The target is complement C1q-like protein 4 from the oyster Saccostrea, possibly just one domain of it. The site is a largely hydrophobic surface formed by beta strands and bordered by loops.

Target sequence: MVCMRYPILLWLALLQLYDVSGICRSFIPVAFQAEMGSDKTIASGQTWIYDKIITNVGNGYNSTTGEFFAPEKGLYLFAWSSLSDPGKQSHAGLVVNGKMMGRQGSNNINGGHKWVTAGNTIILVLQEGDHVYIKDVHDRVAELLGPWTTFSGVQLA

The binder is a 63-residue miniprotein with three helices.

Starting sequence: SEDEMMIGALSMAIEKYKDNPYGKELVESLKAKRKAIQNGEEPEEPMQKVPKAFLEYMEKQSQ

Backbone model:
């Protein structure tokens, strides 16, 4: 694959003087930001599907399955957050290949008449094709406020 | 923007590992990437691999 950022290398490849396939890695940062486009009730044990894509550079996030897959081995940062109505709570876990790696709780059971937001971040080394998604920590039904329910990730290295 | 998102994520990672004895090479690499983005410059290399010392640190932490 030939990268538009290096026109001299493209010219050399066309002249068959240089192999550019390994040099034309994307300089586009792998990054996604997604949210729930409406309020949702997520069934027990199901992956949380953030169906409204704000950005999806590198196309690693699938808004049909709710999963991010790592397009290459590297260091990644993920962030997720949610908002709880008065008297409500949510518990969101970040899962990599079936193993829960991080947890976040938005607890407003006794918080009065105002909303409570909570979020977490995690930095992980992933292999190519690793899948990352969010689900309820307890595999319970989750009642979530869009668009205040968000999931994002960035490849650092 | 994607640049702002990347700068923020790089800054968080730099802060987290700035005093980590195994993270020095990683932090230097992340700082260089952030500076390039902030200045509107192309990175010197298309993608840096995670330094070996840091991978060993992360492997040890998972045990």
């Amino acid at each position: 694959m030939v990268c538009m950022r290096y026109p001299i290398l493209l010219w050399l490849a066309l002249l068959q003087l240089y192999d550019v396939s390994g040099i034309c890695r994307s300089f586009i940062p792998v990054a996604f930001q997604a949210e729930m486009g409406s309020d949702k009730t997520i069934a027990s044990g199901q992956t949380w599907i953030y169906d409204k894509i704000i950005t999806n550079v590198g196309n690693g996030y699938n808004s049909t399955t709710g999963e991010f897959f790592a397009p290459e081995k590297g260091l990644y940062l993920f962030a997720w957050s949610s908002l709880s109505d008065p008297g409500k709570q949510s518990h969101a876990g970040l899962v990599v290949n079936g193993k829960m790696m991080g947890r976040q709780g938005s607890n407003n059971i006794n918080g009065g008449h105002k909303w409570v937001t909570a979020g977490n971040t995690i930095i992980l080394v992933l292999q190519e094709g690793d899948h990352v998604y969010i689900k309820d920590v307890h595999d319970r039904v989750a009642e979530l406020l869009g668009p205040w329910t968000t999931f994002s990730g960035v490849q650092l290295a | 923007s994607e640049d702002e998102m990347m700068i923020g994520a790089l800054s968080m990672a730099i802060e987290k590992y700035k005093d980590n004895p195994y993270g020095k090479e990683l932090v230097e690499s992340l700082k260089a990437k952030r500076k390039a983005i902030q200045n509107g410059e192309e990175p010197e290399e298309p993608m840096q691999k995670v330094p070996k010392a840091f991978l060993e640190y992360m492997e040890k932490q998972s045990q």

All structures and outcomes here are predictions from a model, untested by experiment. Each candidate is made from the parent sequence, the best design so far, and is compared with it. Edited residues always belong to the binder.

The first candidate changes Tyr17 to Phe and Gln48 to Asn. Tyr17, in helix 1, rests on target Ile123, while loop residue Gln48 grazes target Ala157. The candidate ranks far lower and has no reliably predicted binding mode. Both edits are chemically modest, removing a hydroxyl and a methylene respectively, and their effects cannot be separated here.

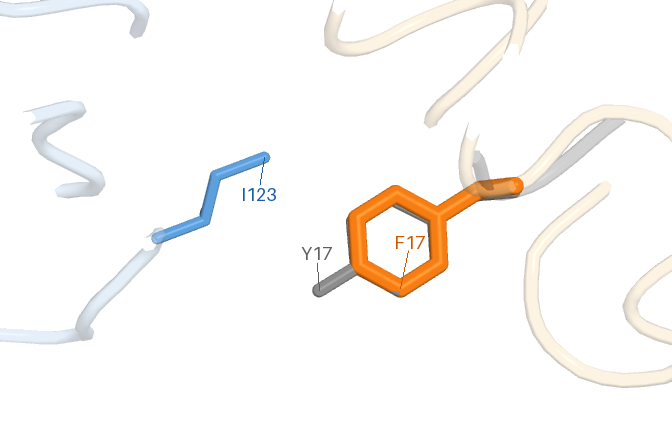
Tyr17 to Phe near target Ile123, with the old side chain gray, the new one orange and the target blue. In every panel, a dashed line is a polar contact in that particular model; the text counts only contacts that most of the models share.

Next come Ala9 to Gln and Glu42 to Asp. Ala9 in helix 1 lies against target Val154, and Glu42 in the loop forms a salt bridge with target Arg5. The calculation strongly disfavors the pair and cannot place the binder with confidence. Glutamine may be too large and polar for this spot, or the shorter aspartate may reach the arginine poorly.

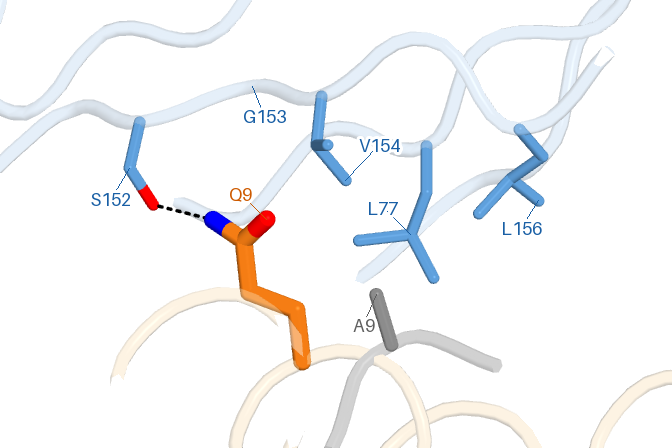
Ala9 to Gln among target Leu77, Ser152, Gly153, Val154 and Leu156.

Tyr17 to Phe is now paired with Val50 to Asp. The tyrosine contacts target Ile123, and the loop valine nestles against target Gly74, Leu75 and Ala157. These edits are expected to hurt badly, and no dependable complex emerges. Burying a carboxylate against nonpolar groups is costly, which makes Asp50 a plausible cause.

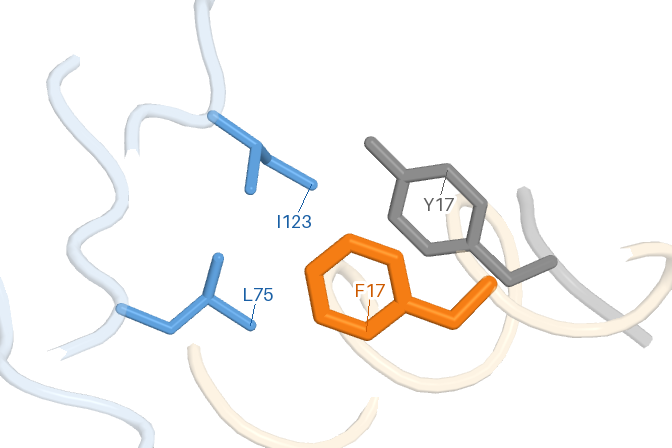
Tyr17 to Phe beside target Leu75 and Ile123.

Glu4 to Gln, in helix 1, and Glu44 to Thr, in the loop, replace residues with no lasting target contact. This candidate ranks higher and becomes the parent sequence. Gln4 still has no steady partner, and Thr44 only brushes target Phe27. Elsewhere, binder Ala9 gains contact with target Leu77, binder Pro46 meets target Arg25, and binder Met47 forms a backbone-to-backbone hydrogen bond with target Ser26. Removing negative charge may let the loop settle differently, so the benefit could be indirect.

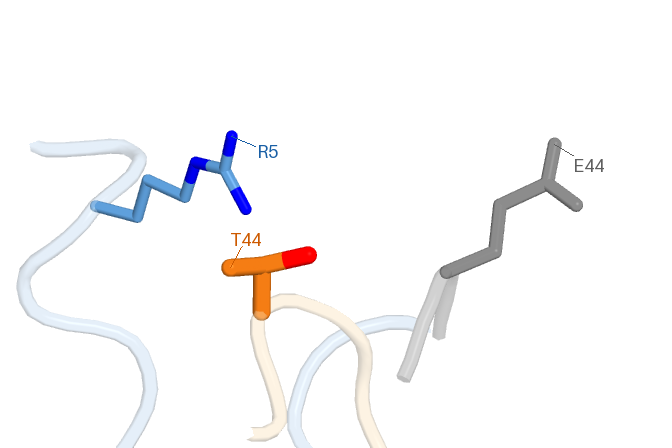
Glu44 to Thr, shown with target Arg5.

Gln48 to Asn and Lys49 to Arg alter neighbors in the loop. Gln48 lightly touches target Arg25 and Ala157, and Lys49 lies against that same arginine despite their like charges. The result ranks far lower, with the binder's placement uncertain. Arginine retains the possible repulsion and adds bulk, but the contacts do not establish a cause.

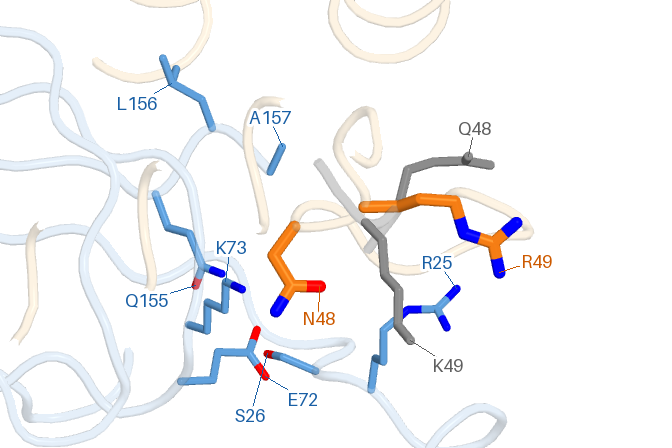
Gln48 to Asn and Lys49 to Arg, with target residues including Arg25, Glu72 and Ala157.

Another candidate combines Tyr17 to Phe with Tyr57 to Trp. Tyr17 sits on target Ile123, whereas Tyr57 in helix 3 has no steady target partner. The combination is strongly disfavored. Phe17 keeps its contact, and Trp57 gains none. Binder Lys16 and Pro43 pick up target Ile123 and Phe27 respectively, while binder Pro46 and Lys49 lose target Phe27 and Arg25. All three candidates with Phe17 fare poorly, suggesting that the hydroxyl matters, although that edit is never made alone.

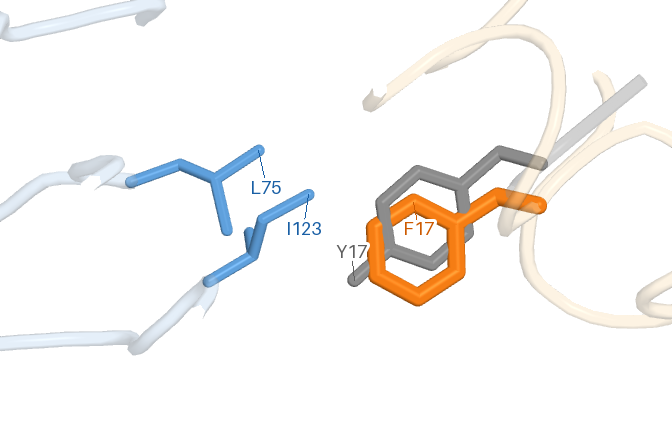
Tyr17 to Phe, with target Leu75 and Ile123.

In helix 1, Met5 to Ile and Leu10 to Ile change residues that lean on target Ala31 and Leu156 respectively. The pair is expected to hurt greatly. Ile5 only skims target Gln33, Thr55 and Val154, Ile10 scarcely reaches Leu156, and binder Leu55 loses target Lys73. Hydrophobic residues are not interchangeable: isoleucine branches close to the backbone and probably cannot fill the same space.

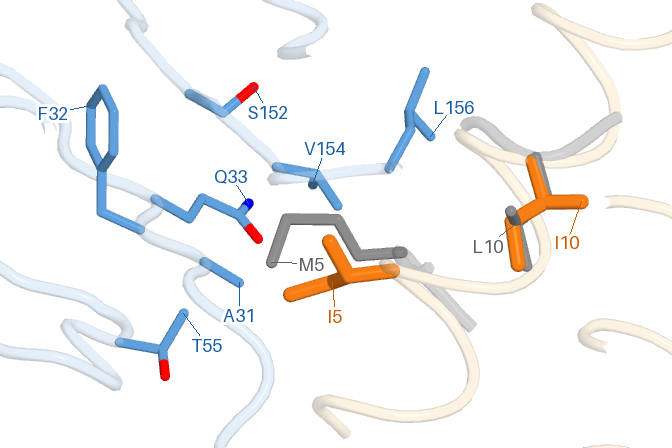
Met5 to Ile and Leu10 to Ile, with target residues including Ala31, Val154 and Leu156.

Leu30 to Lys comes with Gln48 to Tyr. Leu30 in helix 2 contacts target Leu156, and Gln48 grazes target Arg25 and Ala157. This candidate ranks far below the parent sequence and yields no trustworthy arrangement. A charge beside the target leucine, or a bulky ring in the loop, could be responsible.

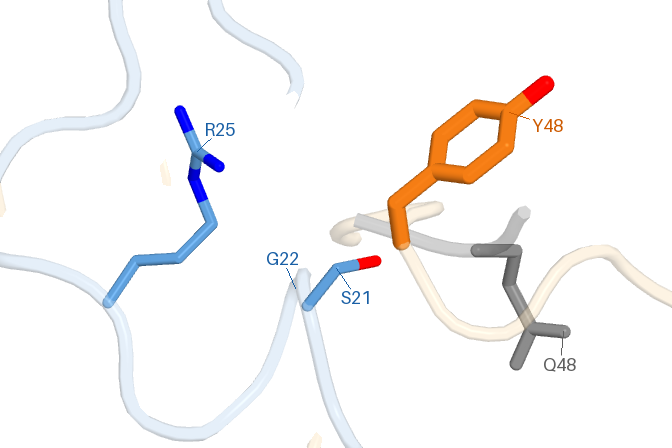
Gln48 to Tyr near target Ser21, Gly22 and Arg25.

Consider Ala13 to Gly with Leu26 to Gly. Ala13 in helix 1 just reaches target Ile123 and Leu156, and Leu26 in helix 2 rests against target Leu75. The calculation heavily disfavors these edits and leaves the complex unresolved. Glycine removes nonpolar surface and tends to destabilize helices, so both fold and interface may suffer.

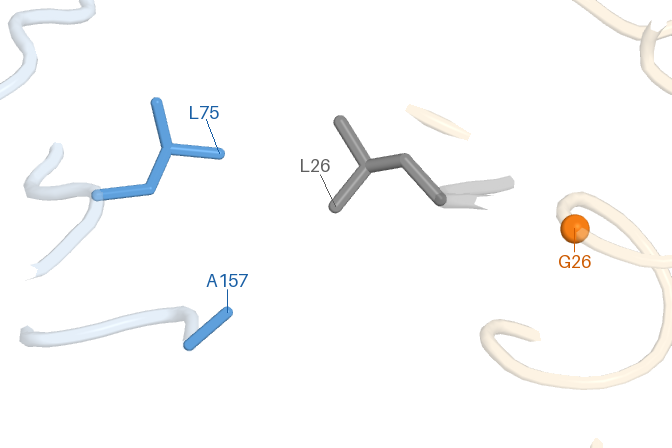
Leu26 to Gly beside target Leu75 and Ala157.

Gln48 to Asn is next combined with Ser62 to Gln. Gln48 has only glancing contact with target Arg25 and Ala157, and Ser62, at the end of helix 3, has no stable contact. The candidate is favored, and both edits enter the parent sequence. Asn48 meets target Phe27. Gln62 lies across target Met101, Leu124 and Val125, hydrogen bonds to the Val125 backbone, and uses its own backbone to bond with target Lys99. Binder Leu30 loses target Leu156, and binder Pro46 loses target Arg25 and Phe27.

The longer side chain at 62 plausibly helps by extending the interface, although neither edit is isolated. Asn48 also appears in two poor candidates, a reminder that a pair's outcome is no verdict on each member.

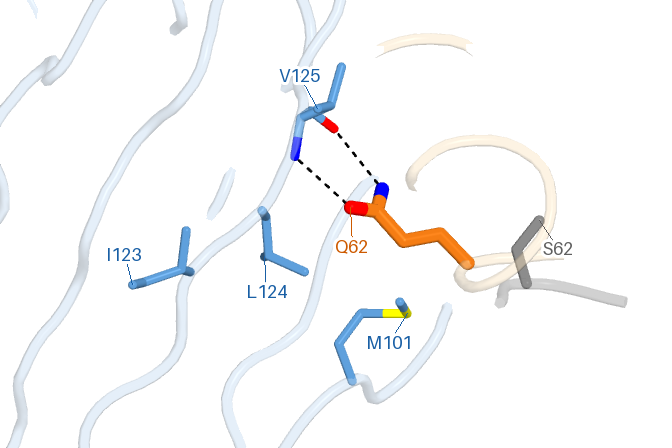
Ser62 to Gln with target Met101, Ile123, Leu124 and Val125.

Within the loop, Met47 to Gln accompanies Val50 to Ile. Met47 now only brushes target Leu156 and Ala157, while Val50 sits on target Gly74, Leu75 and Ala157. These edits are expected to help, and both are carried forward. Ile50 keeps the valine's partners, and Gln47 lies against target Arg25 and Phe27. Binder Glu2 and Met6 gain target Ile28, and binder Lys33 gains Phe27, although binder Gln62 loses its bond to target Lys99. Fuller packing at 50 and closer engagement of the target loop may both contribute.

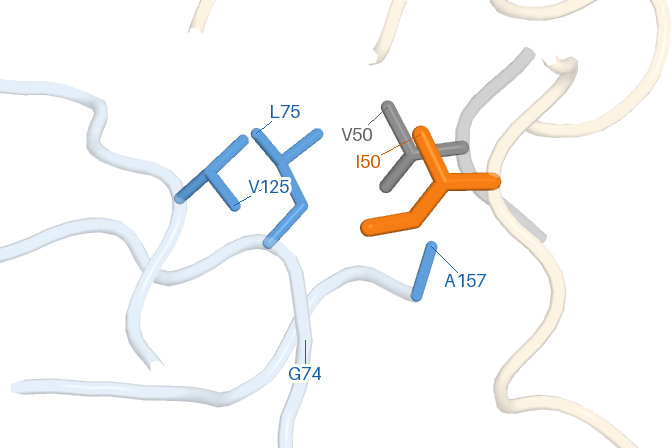
Val50 to Ile among target Gly74, Leu75, Val125 and Ala157.

Ala9 to Val and Lys49 to Val follow. Ala9 contacts target Leu77, and Lys49 now just grazes target Ala157. The candidate ranks much lower. Val9 meets target Val154 and Leu156 instead, and Val49 remains marginal. Binder residues 48, 50 and 62 gain contacts, but binder Glu2 loses target Thr55 and Val57, and binder Met6 loses Val154. Extra bulk at 9 may displace helix 1, which would also fit the glutamine result.

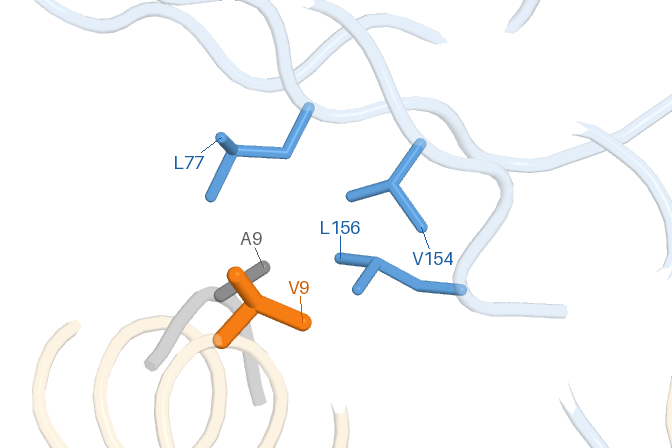
Ala9 to Val beside target Leu77, Val154 and Leu156.

Gln47 to Met and Gln62 to Leu exchange amides for nonpolar groups. Gln47 contacts target Arg25 and Phe27; Gln62 covers target Met101, Leu124 and Val125 and bonds to the Val125 backbone. The pair is strongly disfavored, with no convincing binding geometry. Leucine's side chain cannot make that hydrogen bond, and methionine may give up the loop contacts.

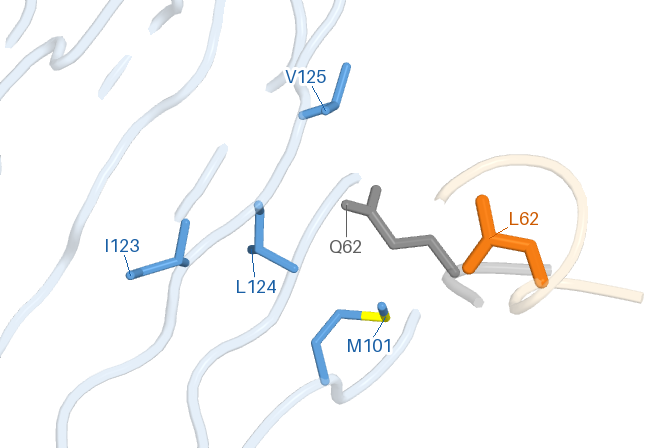
Gln62 to Leu with target Met101, Ile123, Leu124 and Val125.

Met5 to Ile is tried with Ile37 to Val. Met5 now rests on target Val154, and Ile37 in helix 2 on target Phe27. This candidate ranks lower. Ile5 merely skims target Gln33, and Val37 has no steady contact. Binder Asn48 gains target Ala157, but binder Glu2 and Met6 lose target Ile28, and binder Lys33 loses Phe27. Reduced reach is a likely explanation, consistent with the earlier Ile5 candidate.

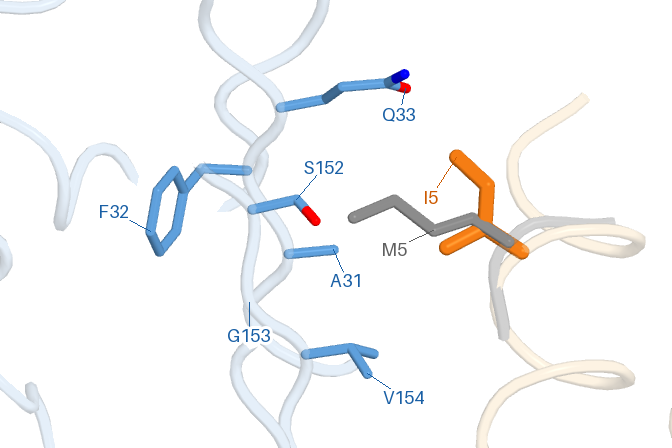
Met5 to Ile, with target residues including Ala31, Gln33 and Val154.

Ala13 to Asp is paired with Asn48 to Gly. Ala13 lightly touches target Ile123 and Leu156, and Asn48 now hydrogen bonds to target Glu72. The edits are expected to hurt severely, and the binder cannot be placed reliably. Aspartate may bring charge too near nonpolar residues, while glycine removes the amide and may loosen the loop.

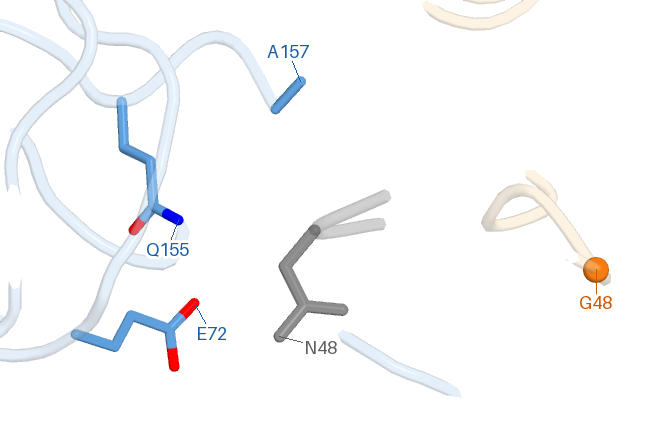
Asn48 to Gly near target Glu72, Gln155 and Ala157.

Pro43 to Ala and Gln47 to Met both alter the loop. Pro43 lies along target Arg25, Ser26 and Phe27, and Gln47 shares Arg25 and Phe27. The calculation disfavors this candidate. Ala43 only grazes Ser26, and Met47 has no lasting partner. Binder Ala9 gains target Val154, but binder Glu2 and Met6 lose target Ile28, and binder Ala36 loses Phe27. Proline's rigidity and glutamine's contacts probably help hold the two loops together.

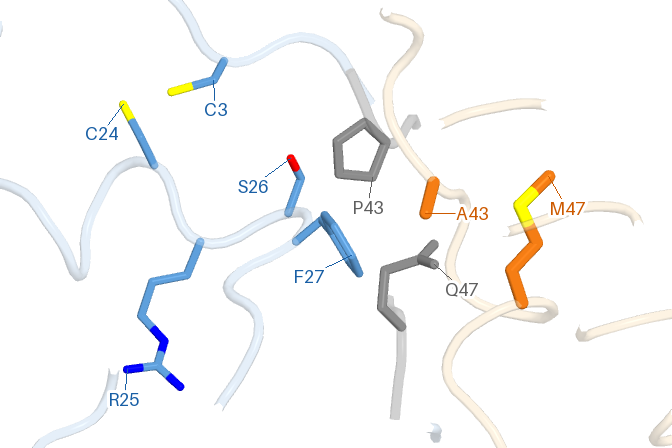
Pro43 to Ala and Gln47 to Met, with target residues including Arg25, Ser26 and Phe27.

The best design overall carries Glu4 to Gln, Glu44 to Thr, Met47 to Gln, Gln48 to Asn, Val50 to Ile and Ser62 to Gln. It ranks far higher than the start, and its interface is predicted with confidence.

Final sequence: SEDQMMIGALSMAIEKYKDNPYGKELVESLKAKRKAIQNGEEPTEPQNKIPKAFLEYMEKQQQ

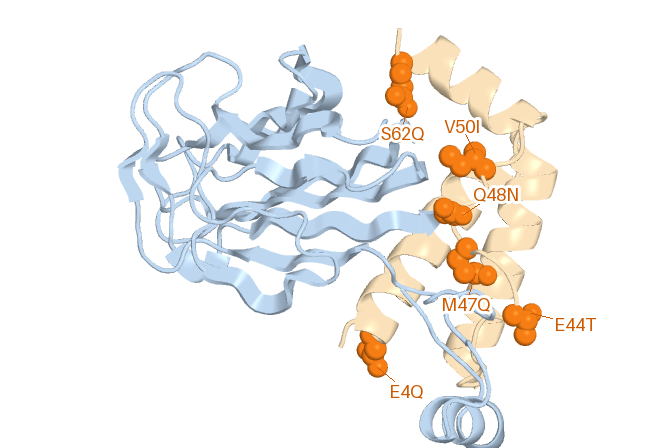
The final complex, with the target pale blue, the binder pale orange and side chains that differ from the start as orange spheres.

Against this target, the predictions favor closely fitted hydrophobic side chains over the strands. Binder Met5 and Met6 cover target Val154, a small Ala9 and Met12 meet target Leu77, and binder Leu10 meets target Leu156. Binder Leu26, Ile50 and Phe54 surround target Leu75, while binder Tyr17, Leu55 and Met58 cover the patch at target Ile123 and Val125.

At the edges, they favor enclosing target Phe27 with binder Lys33, Ala36, Ile37, Pro43 and Gln47, and placing hydrogen-bonding amides at binder positions 48 and 62. Because the edits come in pairs, the cautions are tentative. The predictions argue against extra bulk at 9, isoleucine at 5 and 10, phenylalanine at 17, charge at 13, 30 or 50, glycine at interface positions, and trimming the side chains around target Phe27.